Researcher: A phenylalanine sits among several arginines at a site on this PPM-type phosphatase domain-containing protein from rosids.

The target sequence is: MGACCSTHIKHKGKCRPEDEDELPEKVEKSHDGDVTGTGHNGAIVRFQGSSPFISMYSRKGKNGINQDAMTVWENFMGEKDVFFCGVFDGHGPSGHKVARNVGHSLPSKLSSIIETSQLNGCKENDALVSDGQSCGKNDRGGVNKGSAKDRFSSWEASLIEAFKEADDDLSSGLSVDSYCSGTTAVTIIKQDEHLIISNLGDSRAILCTRDGKNRLFPVQLTVDLKPSIPNEVERIEKCGGQVFAMDEEPNVLRVWNPDEDCPGLAMTRAFGDFCLKNYGVSSVPVVSYRRLTSRDEFVVLATDGVWDVLTNKEVITIVDSVEPQSTAAKVLVDYAVRAWRTRCPGSEIDDCAVVCLFLK

The starting minibinder is: MAIEVFQEFVKAFQNYFEFKEGSPEEIKELLEKILAYAKEEGDEELVEAVETLLSFEDIEEAEDEYLELADYAQYVLTESMQ

Computed backbone of the complex, before any changes:
């Protein structure tokens, strides 16, 4: 997607949702425009606004309902200075509902899975629970025992389970029609000096760090999961799905259900899209890990409304330049909108959502 | 070719420094391949970086420098997907 404004096709703009957007009933709004709630174990759930280490902002595109969602859980799992950050790019007729549903439920499901894992870990000790001290107080949210590889494997297993539970809930169809609607997800958990990164789809997270000469340097934390990736294509074709581009969009590969007239999907993994789940579209996230150092400055999670028009280097340069940092996400979205207008004249501006997590 | 070597280096770095798997010999072998590539391309900054890493007798003392090369390798891999 370099300077590919002429090839950008807005699949979200073709289908307008029939229902109005609604905020969750337990969400608090402040006069500052902050939108927060209370999550599992008293975490602070932020849907809009900022805090000392968080800047977040979303803007709808040219027409229709904003189908992007984002959430930040501060004090995640009840632990001070632990964050869960997520961005979600909804698509299809009900994409805004799918994105909002997953954005709300996913961190809660993960928190519950980790809490259950901690309880099971305590049972594995031979010591009697009656002494009350067999598990200790050094627990940092359920996945901090064993070697570094064992800790990462536990996070990975918990995230895979949480993604499966969220997708299974969607498959019931009781709250959201997700047959031809879905969402991406990019999530980051920060705990101490550790980032745990999950990716489903083609949204993206990057890290701004500094090289040995103190120059700004971008590290891409996720791979955009598109049908151009050989291992993704192999899975899809083995399941009977088809990968090709429409004549009108020769540069955009899509995944197709050969047995039903469903919209083609420009990514290989997503929540929802059950019309394609039997044809190789997966809800299994790619989970990865980064240990933070003193050179690491901030993380940016964003939907493709940003990445389609700005390079990783441009993004970190913009965010680094912003003062106060609480406004960085809005400034970045403003630059993305200007880039849409100047680099992609005639294209419809996409929805944008940005979460910046500052590490200093 | 270069893409494969950079991919292997990023994996070897994480295995050794984060997961305590693999060996210093494996990483040094990959460094020699990266050095050969850097010399062929005339990339003097990369040559200097790799030669510095090879000069450390105990690679545990150079983890930050190895991470810097791993970040660069990831950047090269990301650019190749554009």
């Amino acid at each position: 997607m370099g300077a590919c404004c002429s090839t950008h096709i807005k699949h979200k703009g073709k289908c307008r949702p029939e229902d109005e957007d609604e905020l969750p009933e337990k969400v608090e709004k402040s006069h500052d425009g902050d939108v927060t709630g209370t999550g599992h174990n008293g975490a602070i759930v932020r849907f809009q606004g900022s805090s000392p280490f968080i800047s977040m902002y979303s803007r709808k595109g040219k027409n229709g309902i904003n189908q992007d969602a984002m959430t930040v859980w501060e004090n995640f799992m009840g632990e001070k200075d632990v964050f869960f950050c997520g961005v979600f790019d909804g698509h299809g007729p009900s994409g805004h509902k799918v994105a909002r549903n997953v954005g709300h439920s996913l961190p809660s499901k993960l928190s519950s899975i980790i809490e259950t894992s901690q309880l099971n870990g305590c049972k594995e000790n031979d010591a009697l629970v009656s002494d009350g001290q067999s598990c200790g107080k050094n627990d940092r949210g359920g996945v901090n025992k064993g070697s570094a590889k064992d800790r990462f494997s536990s996070w990975e297993a918990s995230l895979i389970e949480a993604f499966k539970e969220a997708d299974d809930d969607l498959s019931s169809g009781l709250s959201v029609d997700s047959y031809c609607s879905g969402t991406t997800a990019v999530t980051i958990i920060k705990q101490d000096e550790h980032l745990i990164i999950s990716n489903l789809g083609d949204s993206r997270a990057i890290l701004c760090t500094r090289d040995g000469k103190n120059r700004l340097f971008p590290v891409q934390l996720t791979v955009d999961l598109k049908p151009s990736i050989p291992n993704e294509v192999e899975r899809i074709e083995k399941c009977g799905g088809q990968v090709f581009a429409m004549d009108e969009e020769p540069n955009v590969l899509r995944v197709w259900n050969p047995d039903e007239d469903c919209p083609g999907l420009a990514m290989t993994r997503a929540f929802g899209d059950f019309c394609l789940k039997n044809y190789g579209v997966s809800s299994v996230p790619v989970v990865s890990y980064r240990r933070l150092t003193s050179r690491d400055e901030f993380v940016v999670l964003a939907t493709d409304g940003v990445w389609d028009v700005l390079t990783n280097k441009e993004v970190i340069t913009i965010v680094d330049s912003v003062e106060p940092q609480s406004t960085a996400a809005k400034v970045l979205v403003d630059y993305a909108v200007r880039a849409w207008r100047t680099r992609c004249p005639g294209s419809e501006i996409d929805d944008c959502a940005v979460v910046c997590l500052f590490l200093k | 070719m270069a893409i494969e070597v950079f991919q292997e280096f990023v994996k070897a770095f994480q295995n050794y420094f984060e997961f305590k798997e693999g060996s210093p010999e494996e990483i040094k072998e990959l460094l020699e391949k990266i050095l050969a590539y850097a010399k062929e391309e005339g990339d003097e900054e990369l040559v200097e970086a790799v030669e510095t890493l090879l000069s450390f007798e105990d690679i545990e003392e150079a983890e930050d420098e190895y991470l810097e090369l791993a970040d660069y390798a990831q950047y090269v891999l990301t650019e190749s997907m554009q």

How are its mutants judged?

Modeller: Each is compared with the running best, initially the starting design. All structures and outcomes here are computed, not measured.

Researcher: What happens with E to K at position 21 and D to Y at position 71? The binder's loop residue E21 forms a salt bridge with target K149, while D71 in helix 4 pairs with target R290 and rests against F217 and V219.

Modeller: Predicted binding is greatly reduced, and no reliable pose emerges. Removing two acids that face basic residues probably hurts, but their effects cannot be separated.

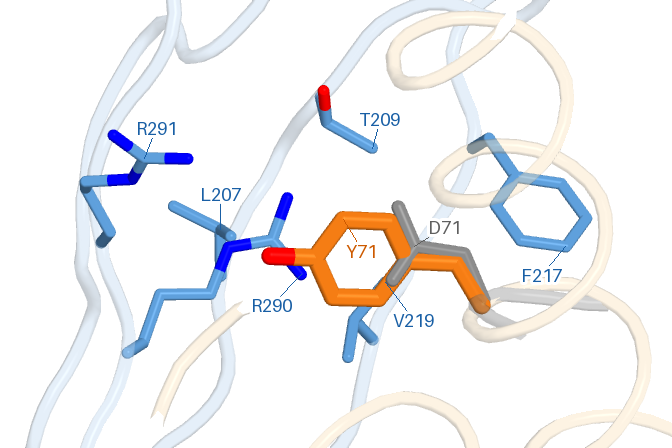
D to Y at position 71, overlaid on the earlier pose, with the old side chain gray, the new one orange and target residues, including F217, V219 and R290, blue. Here and below, any dashes link polar atoms that lie close in one sampled model; the text follows the consensus of the predictions, so the two can differ.

Researcher: And F to Q at position 19 with Y to S at position 72? F19 in helix 1 touches target A148, K149 and F152; Y72 in helix 4 touches target F217.

Modeller: That is a large predicted loss, leaving the binder's placement uncertain. Smaller polar groups probably cannot replace the packing of one or both rings.

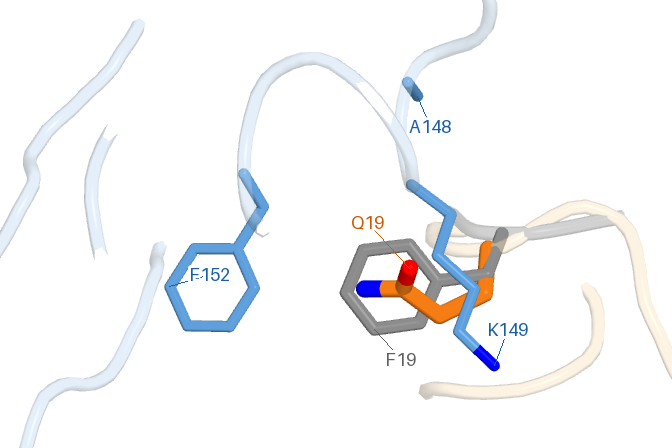
F to Q at position 19, overlaid on the earlier pose beside target A148, K149 and F152.

Researcher: What about Q to F at position 14 and Y to S at position 75? Q14 in helix 1 hydrogen-bonds to the backbone of target Y289, and Y75 in helix 4 lies against target F217.

Modeller: The mutant comes out far behind in the prediction, without a dependable pose. Phenylalanine's side chain cannot make that hydrogen bond and serine offers little packing surface; either could matter.

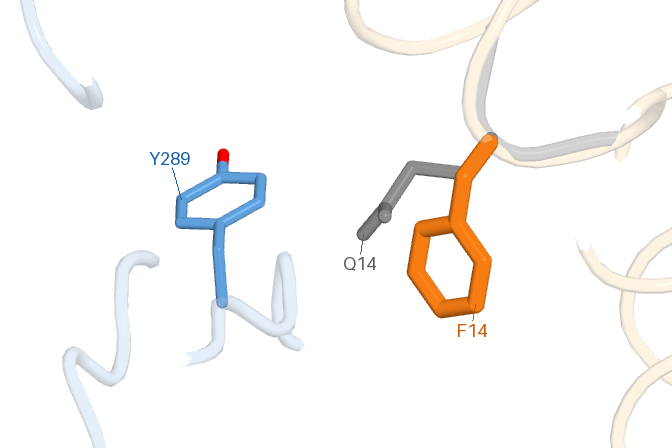
Q to F at position 14, overlaid on the earlier pose beside target Y289.

Researcher: Take V to P at position 10 and E to D at position 18, both in helix 1. V10 has no lasting target contact; E18 touches target Y289 and forms a salt bridge with R291.

Modeller: Predicted binding is improved, and both mutations enter the running best. D18 keeps those contacts and P10 stays off the target. Binder E68 gains a salt bridge with target R295, while binder E45 loses one with target R215. The shorter acid or the proline, which tends to distort helices, may adjust the fit.

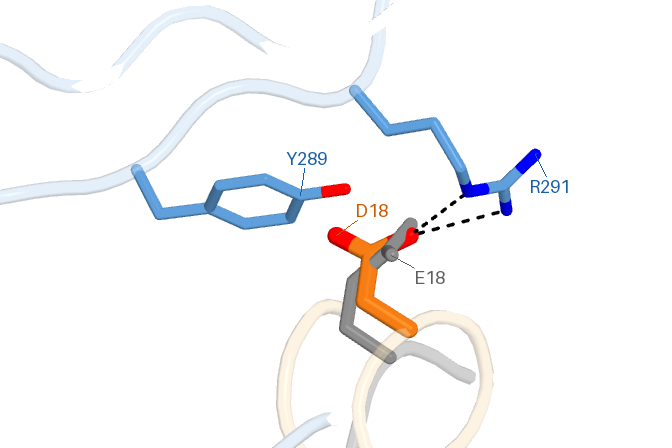
E to D at position 18, with target Y289 and R291.

Researcher: How about Q to N at position 14, the residue bonding to target Y289, and T to S at position 52, off the interface in helix 3?

Modeller: This is predicted to weaken binding greatly. N14 only grazes target Y289, and binder E68 loses its bridge to target R295. Asparagine, one carbon shorter, may lack the reach.

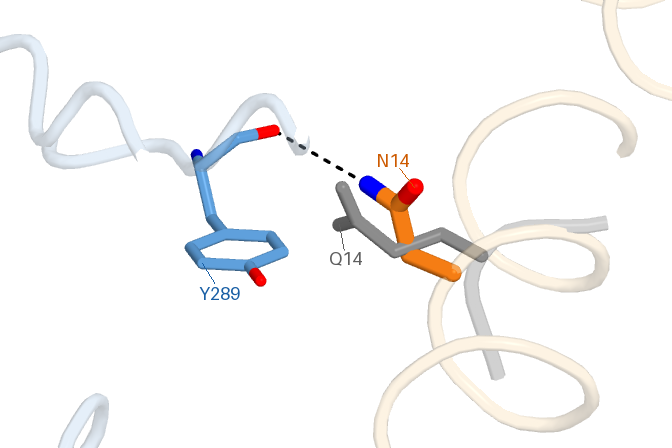
Q to N at position 14, with target Y289.

Researcher: Consider V to I at position 47 and M to Q at position 81. V47 in helix 3 has no regular target contact; M81 in helix 4 just brushes target V223.

Modeller: Predicted binding is essentially unchanged, so neither is kept. Neither new residue engages the target. Binder E45 gains bridges to target K213 and R215, perhaps offsetting the lost pairing of binder E68 with target R295.

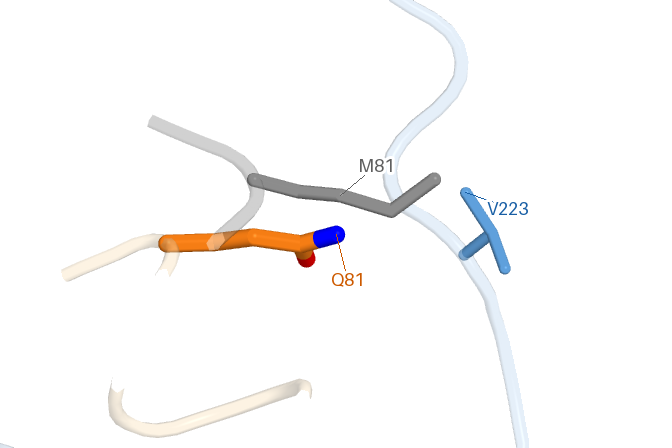
M to Q at position 81, with target V223.

Researcher: In helix 4, what do L to I at position 67 and Q to D at position 74 do? L67 lightly touches target R290 and T293, and Q74 grazes target Q220.

Modeller: They come out behind in the prediction. I67 settles against target T293, D74 skims target V219, and binder E45 gains both its bridges. These contacts don't explain the loss, though both replacements generally suit helices less well.

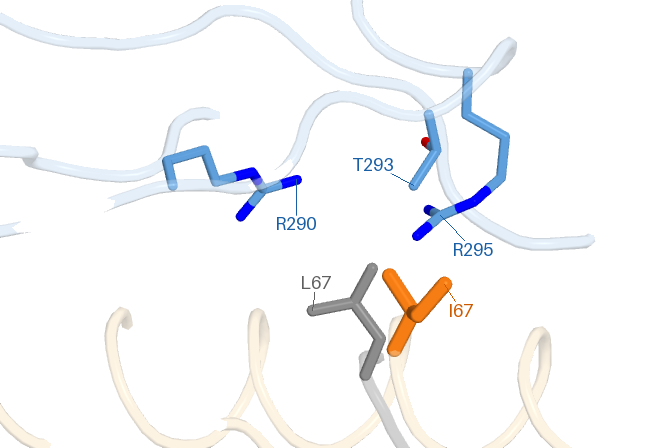
L to I at position 67, with target R290, T293 and R295.

Researcher: And E to D at position 63 with Y to K at position 75? E63 in helix 4 pairs with target R291, and Y75 rests on target F217.

Modeller: Predicted binding is reduced. Both contacts persist, binder E45 gains its two bridges, and binder L67 meets target R290. Lysine may cover target F217 less well than a ring does, but the shortened acid could also contribute.

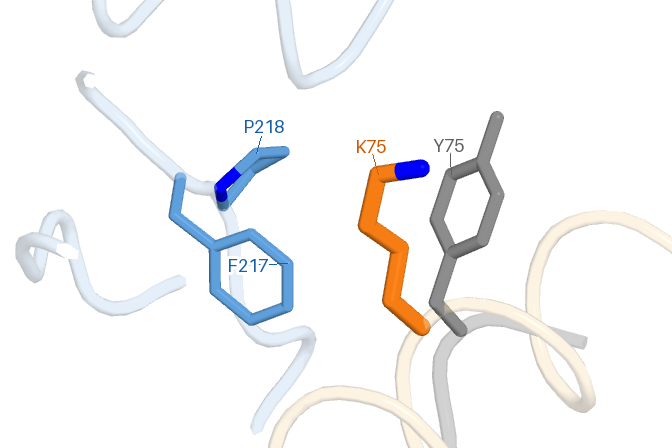
Y to K at position 75, with target F217 and P218.

Researcher: Suppose Y to K at position 75 comes with Q to N at position 74, changing the residues beside target F217 and Q220?

Modeller: The predicted loss is large, and no trustworthy pose remains. All three mutants lacking Y75 fall behind, suggesting its ring matters, although each carries another mutation.

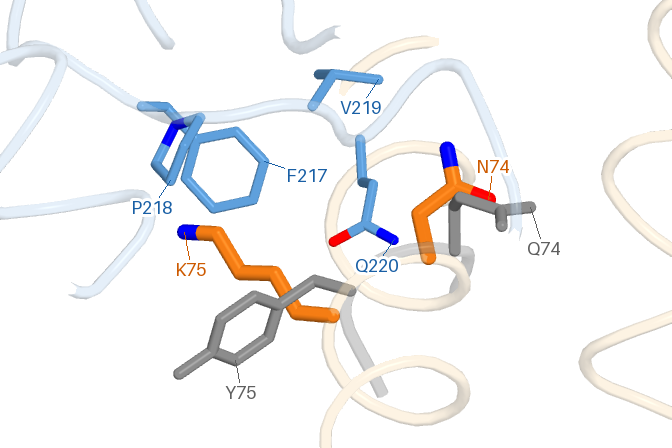
Y to K at position 75 and Q to N at position 74, overlaid on the earlier pose beside target F217, P218, V219 and Q220.

Researcher: What of F to M at position 19 and E to L at position 21? In the running best, F19 touches target A148, K149, F152 and Y289, and E21 leans on target K149.

Modeller: Predicted binding is sharply reduced. M19 loses target A148 but keeps the rest, and L21 still meets target K149. Flexible methionine may fill this patch less well than a ring, or the acid near the target's lysine may be missed.

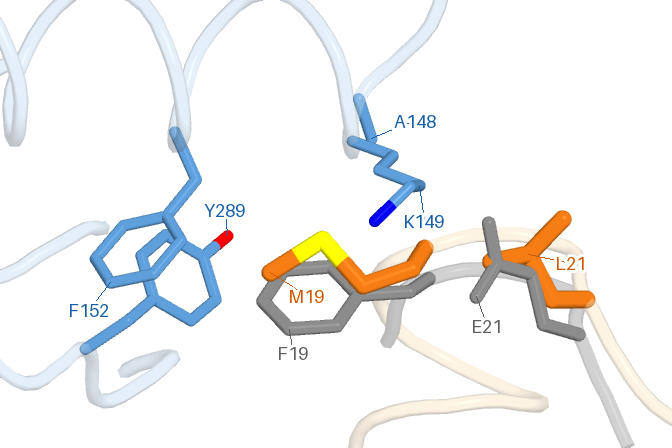
F to M at position 19 and E to L at position 21, with target A148, K149, F152 and Y289.

Researcher: How does D to V at position 18 fare with V to I at position 47? D18 touches target Y289 and pairs with R291; V47 is off the interface.

Modeller: It comes out about level in the prediction and is not kept. V18 touches both target residues without the salt bridge. Binder Q14 loses its hydrogen bond, while binder E45 gains both bridges. Packing may suffice at position 18, and that hydrogen bond alone seems not to explain the position 14 results.

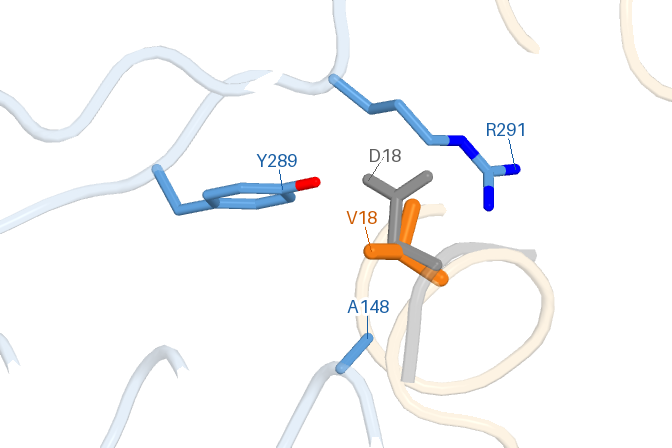
D to V at position 18, with target A148, Y289 and R291.

Researcher: What about F to Y at position 17 and D to H at position 71? F17 in helix 1 grazes target R291; D71 touches target V219 and pairs with R290.

Modeller: Predicted binding is about the same, so the running best stands. Y17 remains marginal. H71 lies against target F217 and V219 and hydrogen-bonds to R290, which plausibly substitutes for the salt bridge.

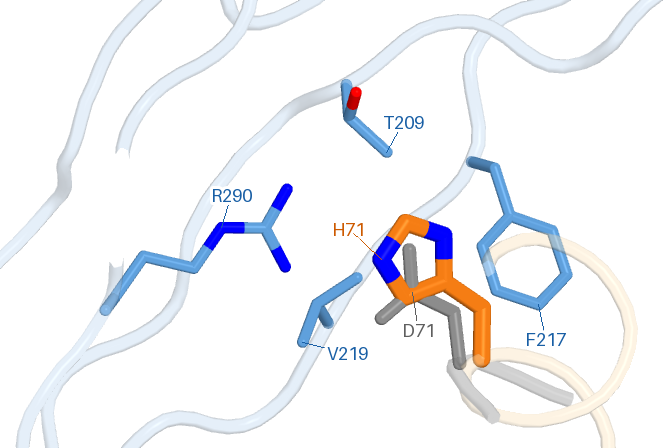
D to H at position 71, with target T209, F217, V219 and R290.

Researcher: And F to Y at position 6 with F to Y at position 13? Neither helix 1 phenylalanine consistently touches the target.

Modeller: That is a predicted gain, and both mutations are carried forward. Y13 hydrogen-bonds to target R291, while Y6 stays off the target. Binder E63 now rests against that arginine as D18 ceases to, and binder E45 gains both bridges. The added hydroxyl of Y13 is a likely contributor, though its effect is not isolated.

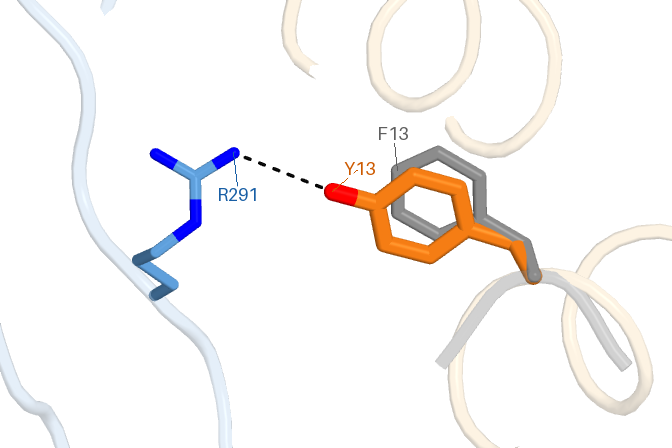
F to Y at position 13, with target R291.

Researcher: What comes of T to S at position 52 and L to V at position 77, off the interface in helices 3 and 4?

Modeller: Predicted binding is effectively unchanged, and neither is kept. Both remain clear of the target. This points to N14 as the likelier cause of the earlier loss involving S52.

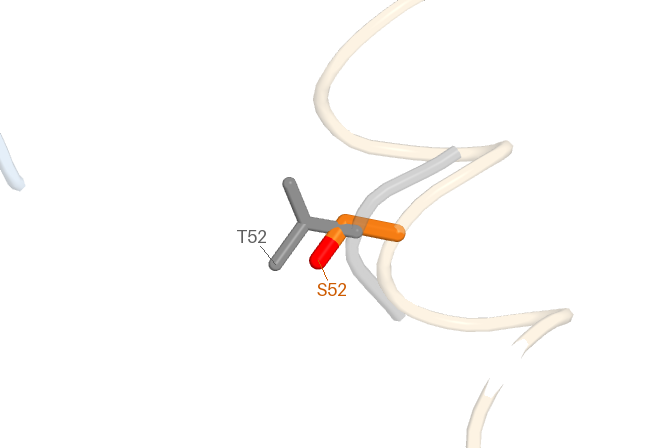
T to S at position 52, with no target residue close enough to draw.

Researcher: Which design is best overall?

Modeller: The one carrying Y6, P10, Y13 and D18, which comes out far ahead of the start, with a confidently predicted interface.

Its sequence is: MAIEVYQEFPKAYQNYFDFKEGSPEEIKELLEKILAYAKEEGDEELVEAVETLLSFEDIEEAEDEYLELADYAQYVLTESMQ

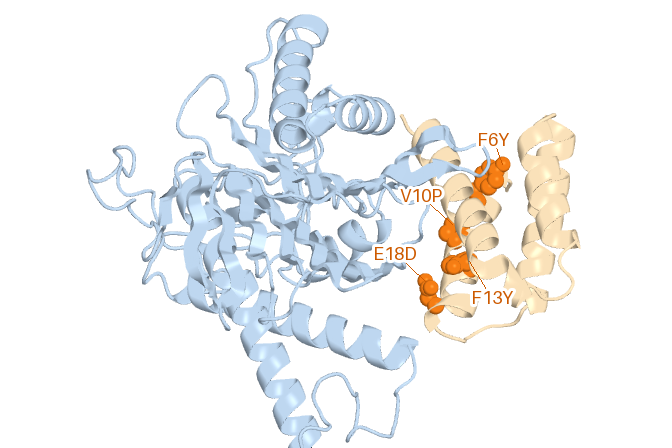
The whole final complex, with the target pale blue, the binder pale orange and side chains that differ from the start as orange spheres.

Researcher: So what does this target want from a binder?

Modeller: The predictions favor aromatic rings at binder position 19, against target K149, F152 and Y289, and at 75, against target F217 and P218. They favor glutamine at 14, reaching target Y289, and probably tyrosine at 13, bonding to target R291.

Acids suit the basic surroundings: binder E45 meets target K213 and R215, binder E63 and D64 meet target R291, binder E68 meets target R295, and binder D71 meets target R290. Histidine at 71 and valine at 18 appear tolerated.

Allowing for the mutations coming in pairs, the predictions argue against giving up interface rings, shortening the binder's glutamines at 14 and 74, or replacing its acid at 21.